Side-chain changes in a minibinder against an AhpC/TSA family protein

The target is an AhpC/TSA family protein from Bacteroidota. Its binding site consists mostly of loops, with contributions from helices and one strand.

Target sequence: MSDTLPISIDTIVVKDLDGNTVDLMQEHKNQVQLLLIYNNDCLGCTGRAIPLAYEFQLQYPSIQVAAIHSDFKNREGNTENIKSIFTTGQIPFPIYIDQYHKVYDQFKAEGTPQWLLITKTGNLYRSVFGSQDNAKNRLFYALESLVVIEE

Starting minibinder, 72 residues: MEKFEDIEIISMMSGATKDDKGNEVEAYIMEAEYEGKDYLVKIYEKDGKTKAFARDLDPDDDSKTLVEIELN

On the target, the site takes in Leu43, Phe72, the loop from Glu110 to Pro113, the stretch from Phe129 to Gln132, and the helical residues Asn134 and Arg138. All structures and outcomes here are computed predictions that await experimental testing. Each variant is made from, and compared with, the best design so far, called the reference. Residues belong to the binder unless identified as the target's.

The first variant has tryptophan in place of Glu8 on strand 1, with threonine in place of Tyr28 and histidine in place of Tyr34 on strand 2. None of the original residues touches the target steadily. The variant scores above the starting design and becomes the reference. The new residues make no steady contact either, and some contacts elsewhere disappear, including the backbone hydrogen bond between Met12 and target Leu43. The contacts do not explain the gain, and no single change can be credited.

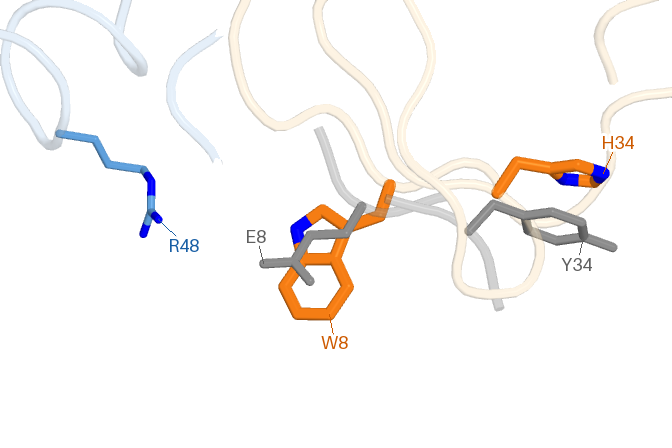
Tryptophan in place of Glu8 and histidine in place of Tyr34, with old side chains gray, new ones orange and target Arg48 blue. In every panel, a dashed line is a polar contact in that particular model; the description keeps to bonds found in a majority of the models.

Isoleucine in place of Asp62 alters a loop residue with no steady target contact in this reference. The change is predicted to be damaging and is dropped. Isoleucine finds no partner on the target, and a hydrophobic side chain may suit this loop less well than a charged one.

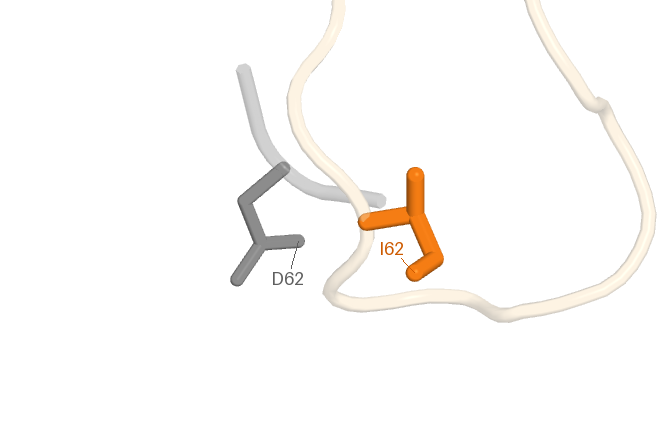
Isoleucine in place of Asp62, with no target residue near enough to be drawn.

Tyrosine in place of Leu57 changes a loop residue that rests against target Phe129. This variant scores far below the reference, and leucine stays. No reliable binding pose emerges, perhaps because the larger, rigid ring cannot fit where leucine does.

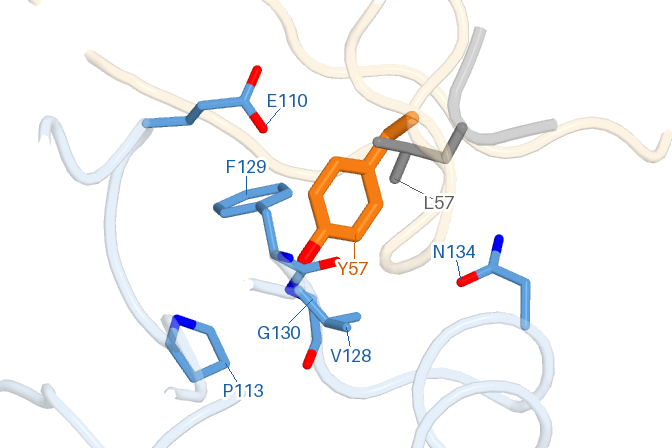
Tyrosine in place of Leu57, laid onto the reference pose, with target Glu110, Pro113, Val128, Phe129, Gly130 and Asn134.

On strand 1, leucine in place of Ala16 enlarges a side chain that contacts target Phe72. The result is inferior by the score and is set aside. Leucine loses that contact and only grazes target His101, suggesting that the space beside the aromatic ring suits a small residue.

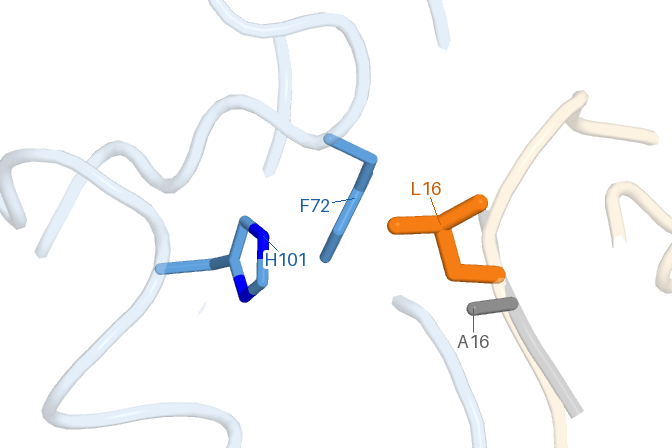
Leucine in place of Ala16, with target Phe72 and His101.

Glycine in place of Asp38 removes a strand 3 side chain that lies against target Gln132 and hydrogen-bonds to target Asn134. The change is predicted to be tolerated, scoring about level with the reference, which keeps aspartate. Both contacts vanish, while the Ala16 backbone gains a hydrogen bond to target Tyr104. The aspartate's contacts seem either to contribute little or to be offset elsewhere.

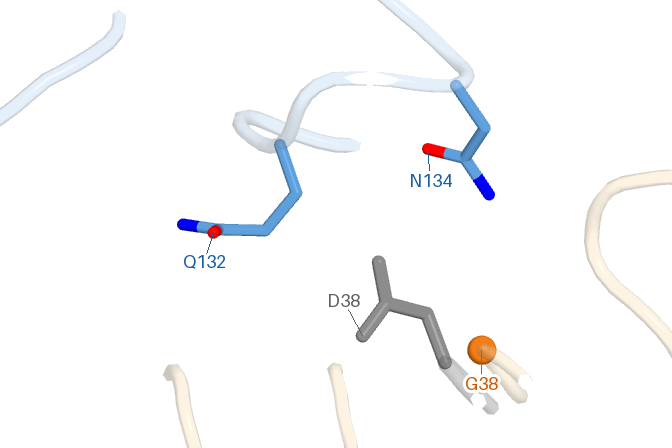
Glycine in place of Asp38, with target Gln132 and Asn134.

Arginine in place of Lys64 keeps the positive charge of a loop residue that only brushes target Glu110. The change is predicted to be advantageous and is carried forward. Arginine forms a salt bridge with that glutamate, and Ser11 gains a hydrogen bond to the backbone of target Leu43. A larger side chain with a flat end may meet this surface better than lysine does, although the gain need not come from the salt bridge itself.

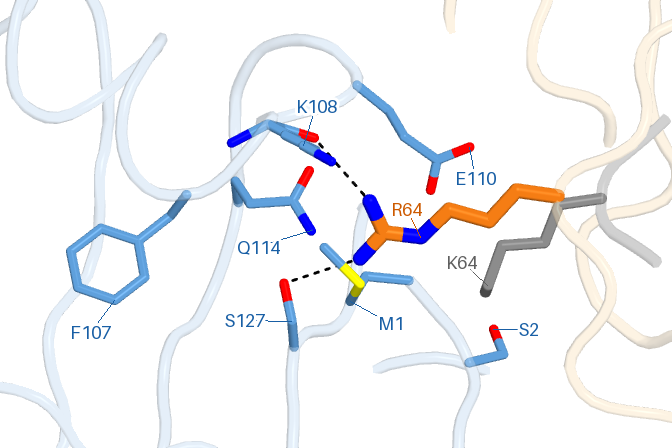
Arginine in place of Lys64, with target residues including Lys108, Glu110 and Gln114.

Leucine in place of Ile10 moves the branch point of a strand 1 side chain that touches target Gln132. Superior by the score, this variant becomes the reference. Leucine keeps the contact, Met12 regains its backbone hydrogen bond with target Leu43, Met13 meets target Cys42, and Glu24 hydrogen-bonds to target His101. A few other contacts lapse, including the new Ser11 bond. Leucine's shape may let strand 1 settle better against the target.

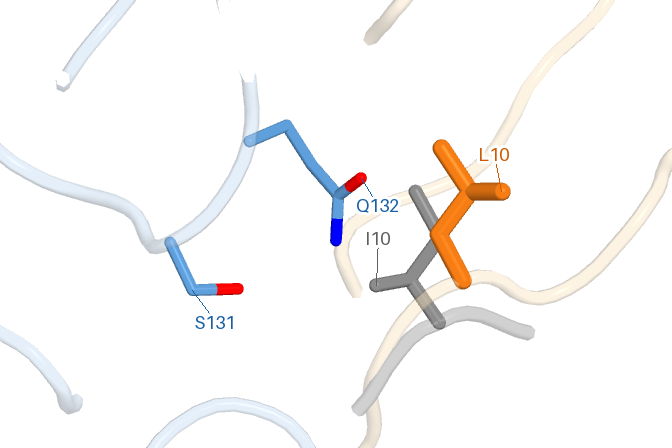
Leucine in place of Ile10, with target Ser131 and Gln132.

Tyrosine in place of Arg64 puts a neutral aromatic ring where a salt bridge reaches target Glu110. The variant scores above the reference and replaces it. Tyrosine makes only glancing contact with target Glu110 and Arg138. However, Lys42 now lies against that glutamate, and Leu57 gains contact with target Gln132 and a backbone hydrogen bond to target Asn134. The benefit appears indirect, perhaps through better seating of the loop, and position 64 evidently needs no charge.

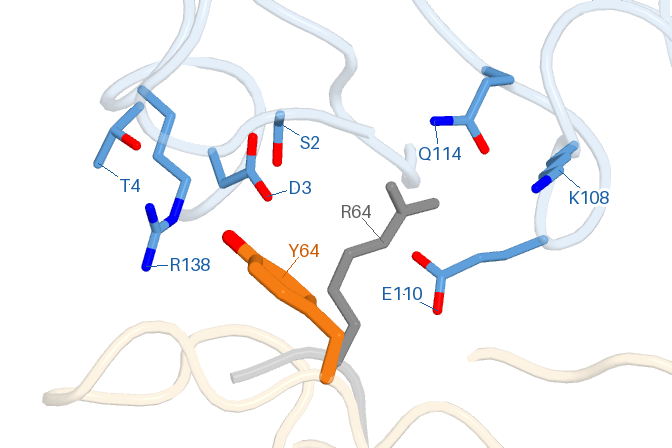
Tyrosine in place of Arg64, with target residues including Lys108, Glu110 and Arg138.

Valine in place of Leu40 shortens a strand 3 side chain that sits against target Glu110 and Phe129. The change is predicted to be strongly damaging and is not kept. Valine still touches both, but Leu57 loses its newly gained contacts and Glu31 no longer packs against target Ser131. Leucine's particular shape may help hold the neighboring interface in position.

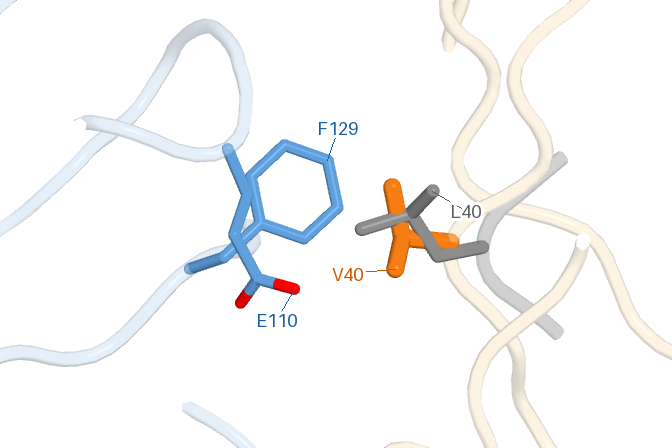
Valine in place of Leu40, with target Glu110 and Phe129.

Tyrosine in place of Leu66 changes a loop residue with no lasting target contact. The variant is far inferior by the score, so leucine remains. Tyrosine hydrogen-bonds to target Glu110, but Lys42 loses its contact there, and both Glu31 and Leu57 lose their packing against target Gln132. The added bond seems to come at the expense of a better surrounding fit.

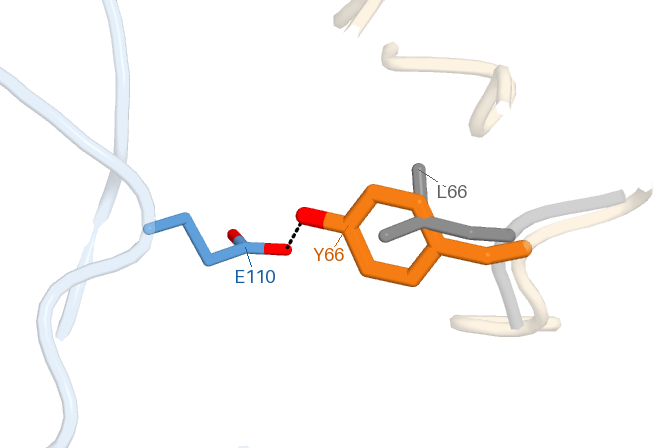
Tyrosine in place of Leu66, with target Glu110.

On strand 4, tyrosine in place of Arg55 removes a charge that forms a salt bridge with target Glu110. This scores far below the reference and is discarded. The binder cannot be placed with confidence, which suggests that arginine's pairing with the glutamate helps orient it.

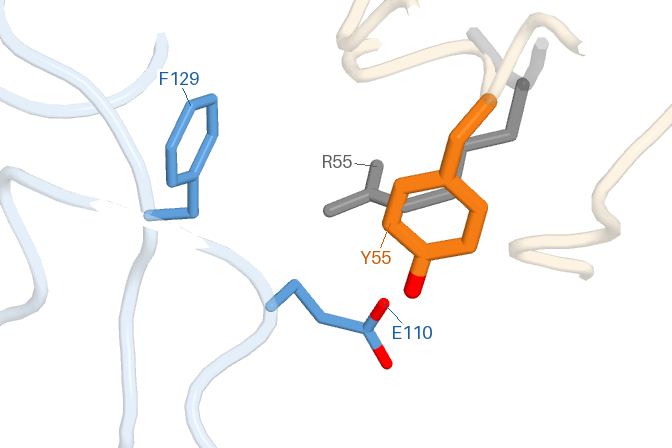
Tyrosine in place of Arg55, with target Glu110 and Phe129.

Another variant combines lysine in place of Arg55, isoleucine in place of Leu57 and leucine in place of Pro59. In the reference, Arg55 pairs with target Glu110, Leu57 contacts target Phe129, Gln132 and Asn134, and the Pro59 backbone hydrogen-bonds to target Arg138. The combination is predicted to be very damaging and is dropped. Lysine preserves the salt bridge. Isoleucine keeps only target Phe129 of its former partners and adds a backbone hydrogen bond to target Arg138, which Leu59 scarcely reaches. Met12 also loses its backbone bond to target Leu43. Keeping the charge at position 55 is thus not enough here, though the loss cannot be assigned to any one change.

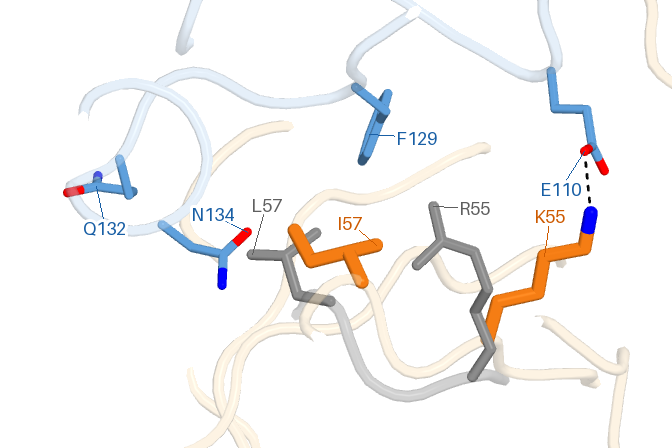
Isoleucine in place of Leu57 and lysine in place of Arg55, with target Glu110, Phe129, Gln132 and Asn134.

Alanine in place of Pro59 changes only the loop residue whose backbone bonds to target Arg138. The variant scores far below the reference, which retains proline. No dependable pose is found. Alanine has the same backbone carbonyl to offer, so the likely loss is the ring's restraint on the loop's shape.

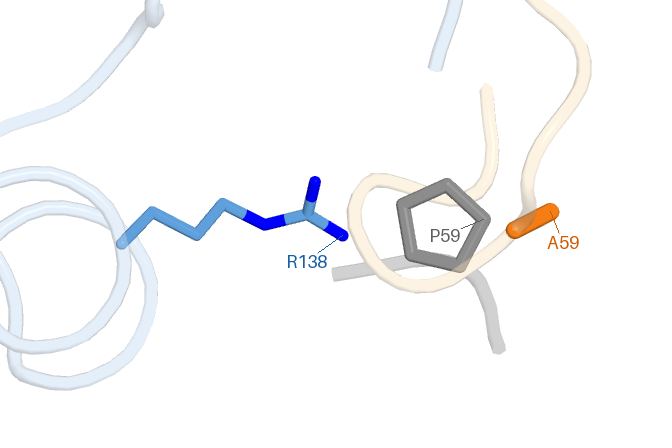
Alanine in place of Pro59, with target Arg138.

Histidine in place of Leu10 brings a polar ring to the position beside target Gln132. It is markedly inferior by the score and is not adopted. Histidine keeps that contact and adds a backbone hydrogen bond to target Arg48, but Leu57 loses its hold on target Gln132 and Asn134. The ring may disturb the fit around the glutamine that both positions share.

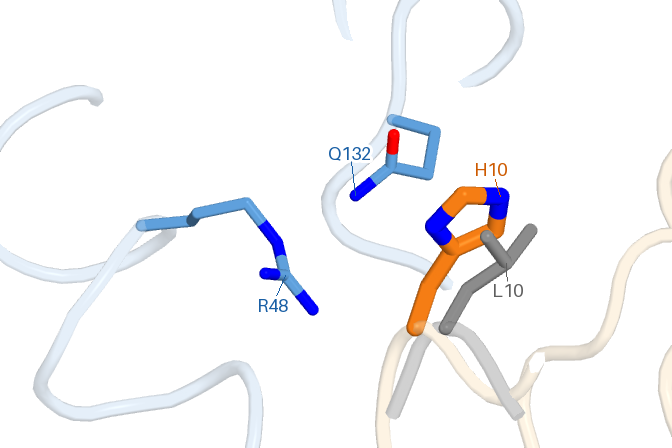
Histidine in place of Leu10, with target Arg48 and Gln132.

Isoleucine in place of Met13, glutamine in place of Glu31 and glycine in place of Arg55 come together in one variant. Met13 nestles among target Cys42, Phe72, Gly111 and Thr112. Glu31 lies along target Phe129 to Gln132, hydrogen-bonding to the backbone of target Ser131 and Gln132 and to the serine's side chain, while Arg55 pairs with target Glu110. The set is predicted to be severely damaging and is discarded. The pose becomes uncertain, plausibly because a flexible nonpolar contact, a charged hydrogen-bond acceptor and a salt bridge are altered at once. Their separate costs are unknown.

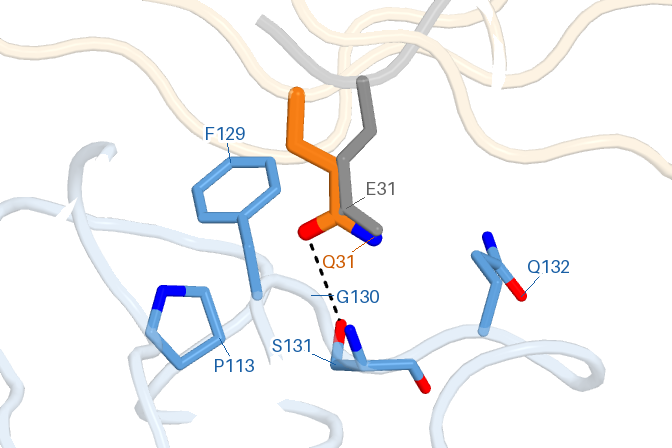
Glutamine in place of Glu31, with target Pro113, Phe129, Gly130, Ser131 and Gln132.

Glycine in place of Pro59 removes the side chain from the residue whose backbone bonds to target Arg138. This variant falls far below the reference by the score, and proline stays. As with alanine, the binder has no well-defined placement, consistent with a loop that depends on proline's rigidity.

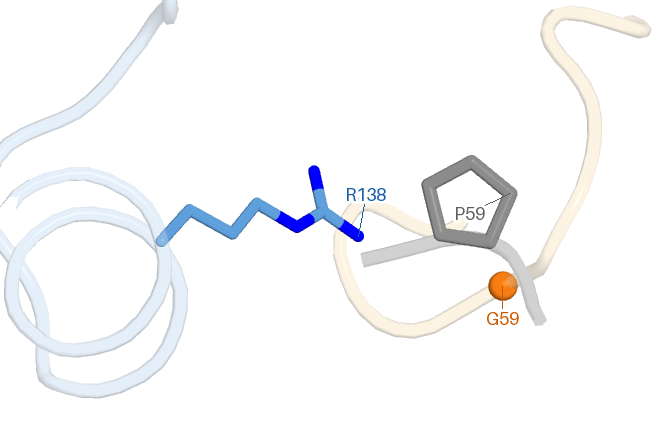
Glycine in place of Pro59, with target Arg138.

Leucine in place of Glu24 removes a strand 2 carboxylate that hydrogen-bonds to target His101 but also sits near the like charge of target Asp105. The change is predicted to be highly damaging and is not kept. The binder adopts a different pose, with leucine against target Asn39 and Phe72. The glutamate's hydrogen bond may matter more than the nearby repulsion, or the new hydrophobic group may favor a poorer arrangement.

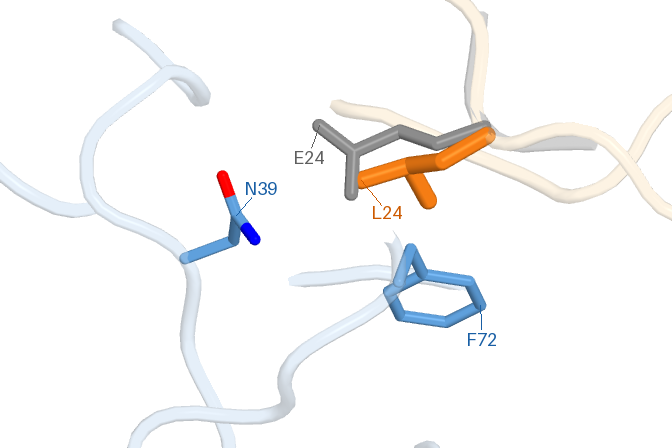
Leucine in place of Glu24, with the old binder laid onto the new pose beside target Asn39 and Phe72.

Alanine in place of Leu40 trims the side chain that meets target Glu110 and Phe129 to a methyl group. The variant scores below the reference and is dropped. Alanine touches only the phenylalanine, Lys42 leaves the glutamate, and Leu57 loses the same contacts as in the valine variant. Alanine costs less than valine, so size alone does not explain this position.

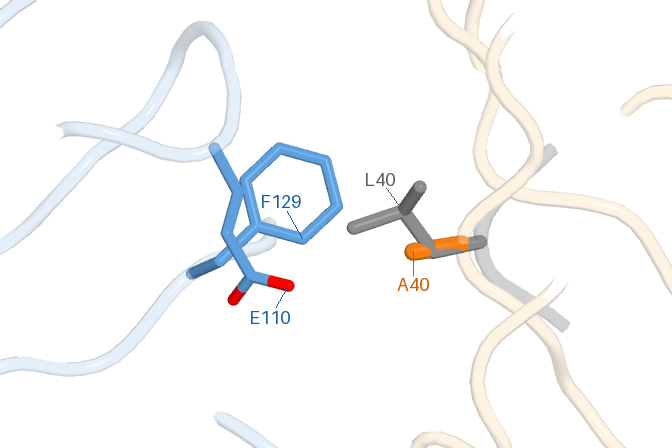
Alanine in place of Leu40, with target Glu110 and Phe129.

Isoleucine in place of Leu40 presents the same volume, differently branched, to target Glu110 and Phe129. It is inferior by the score, and leucine is retained. Both contacts persist, but Leu57 loses its packing against target Gln132 and Asn134. Every replacement tried at position 40 separates Leu57 from that glutamine, supporting the inference that Leu40 helps position the loop.

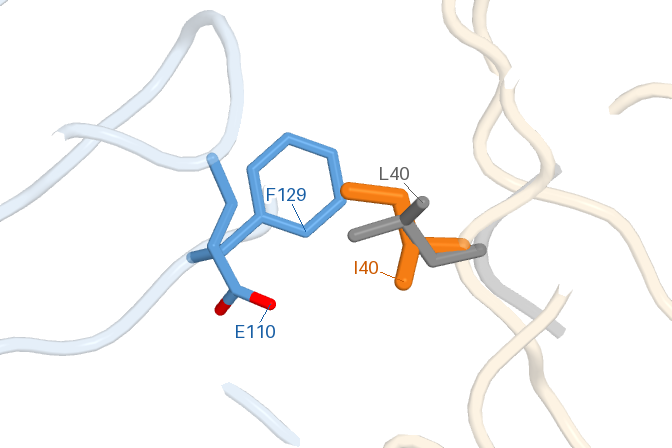
Isoleucine in place of Leu40, with target Glu110 and Phe129.

The best design overall carries tryptophan in place of Glu8, leucine in place of Ile10, threonine in place of Tyr28, histidine in place of Tyr34 and tyrosine in place of Lys64. It scores far above the starting design, and its interface is predicted with confidence.

Final sequence: MEKFEDIWILSMMSGATKDDKGNEVEATIMEAEHEGKDYLVKIYEKDGKTKAFARDLDPDDDSYTLVEIELN

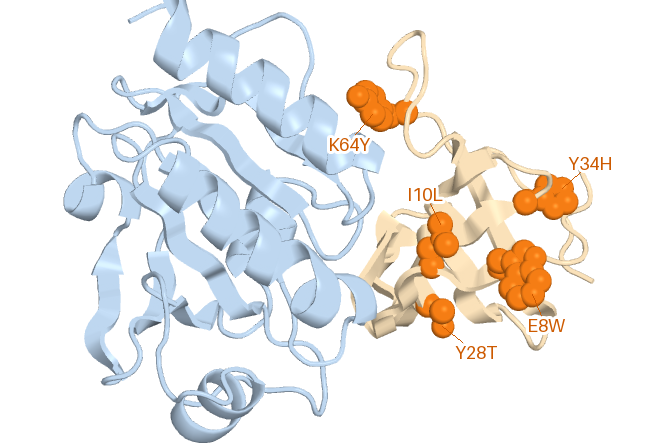
The final complex, with the target pale blue, the binder pale orange and the side chains that differ from the start as orange spheres.

Against this target, the predictions favor leucines at positions 40 and 57 on target Phe129, leucine at 10 beside target Gln132, and arginine at 55 opposite target Glu110. They also favor proline at 59 near target Arg138, a small residue at 16 against target Phe72, and glutamate at 24 by target His101. At position 64, tyrosine is preferred to arginine, and arginine to lysine. The modelled interface also draws on the Met12 backbone, the flexible Met13 side chain, the hydrogen bonds of Glu31, and salt bridges from Asp58 and Asp62 to target Arg138, although no variant isolates these contacts. The predictions argue against loosening the loop at 59, shortening or rebranching Leu40, placing rings at 10, 55, 57 or 66, and swapping the acids at 24 or 62 for hydrophobic residues. They favor preserving the fit along target Phe129 to Asn134 over adding a hydrogen bond that disturbs it.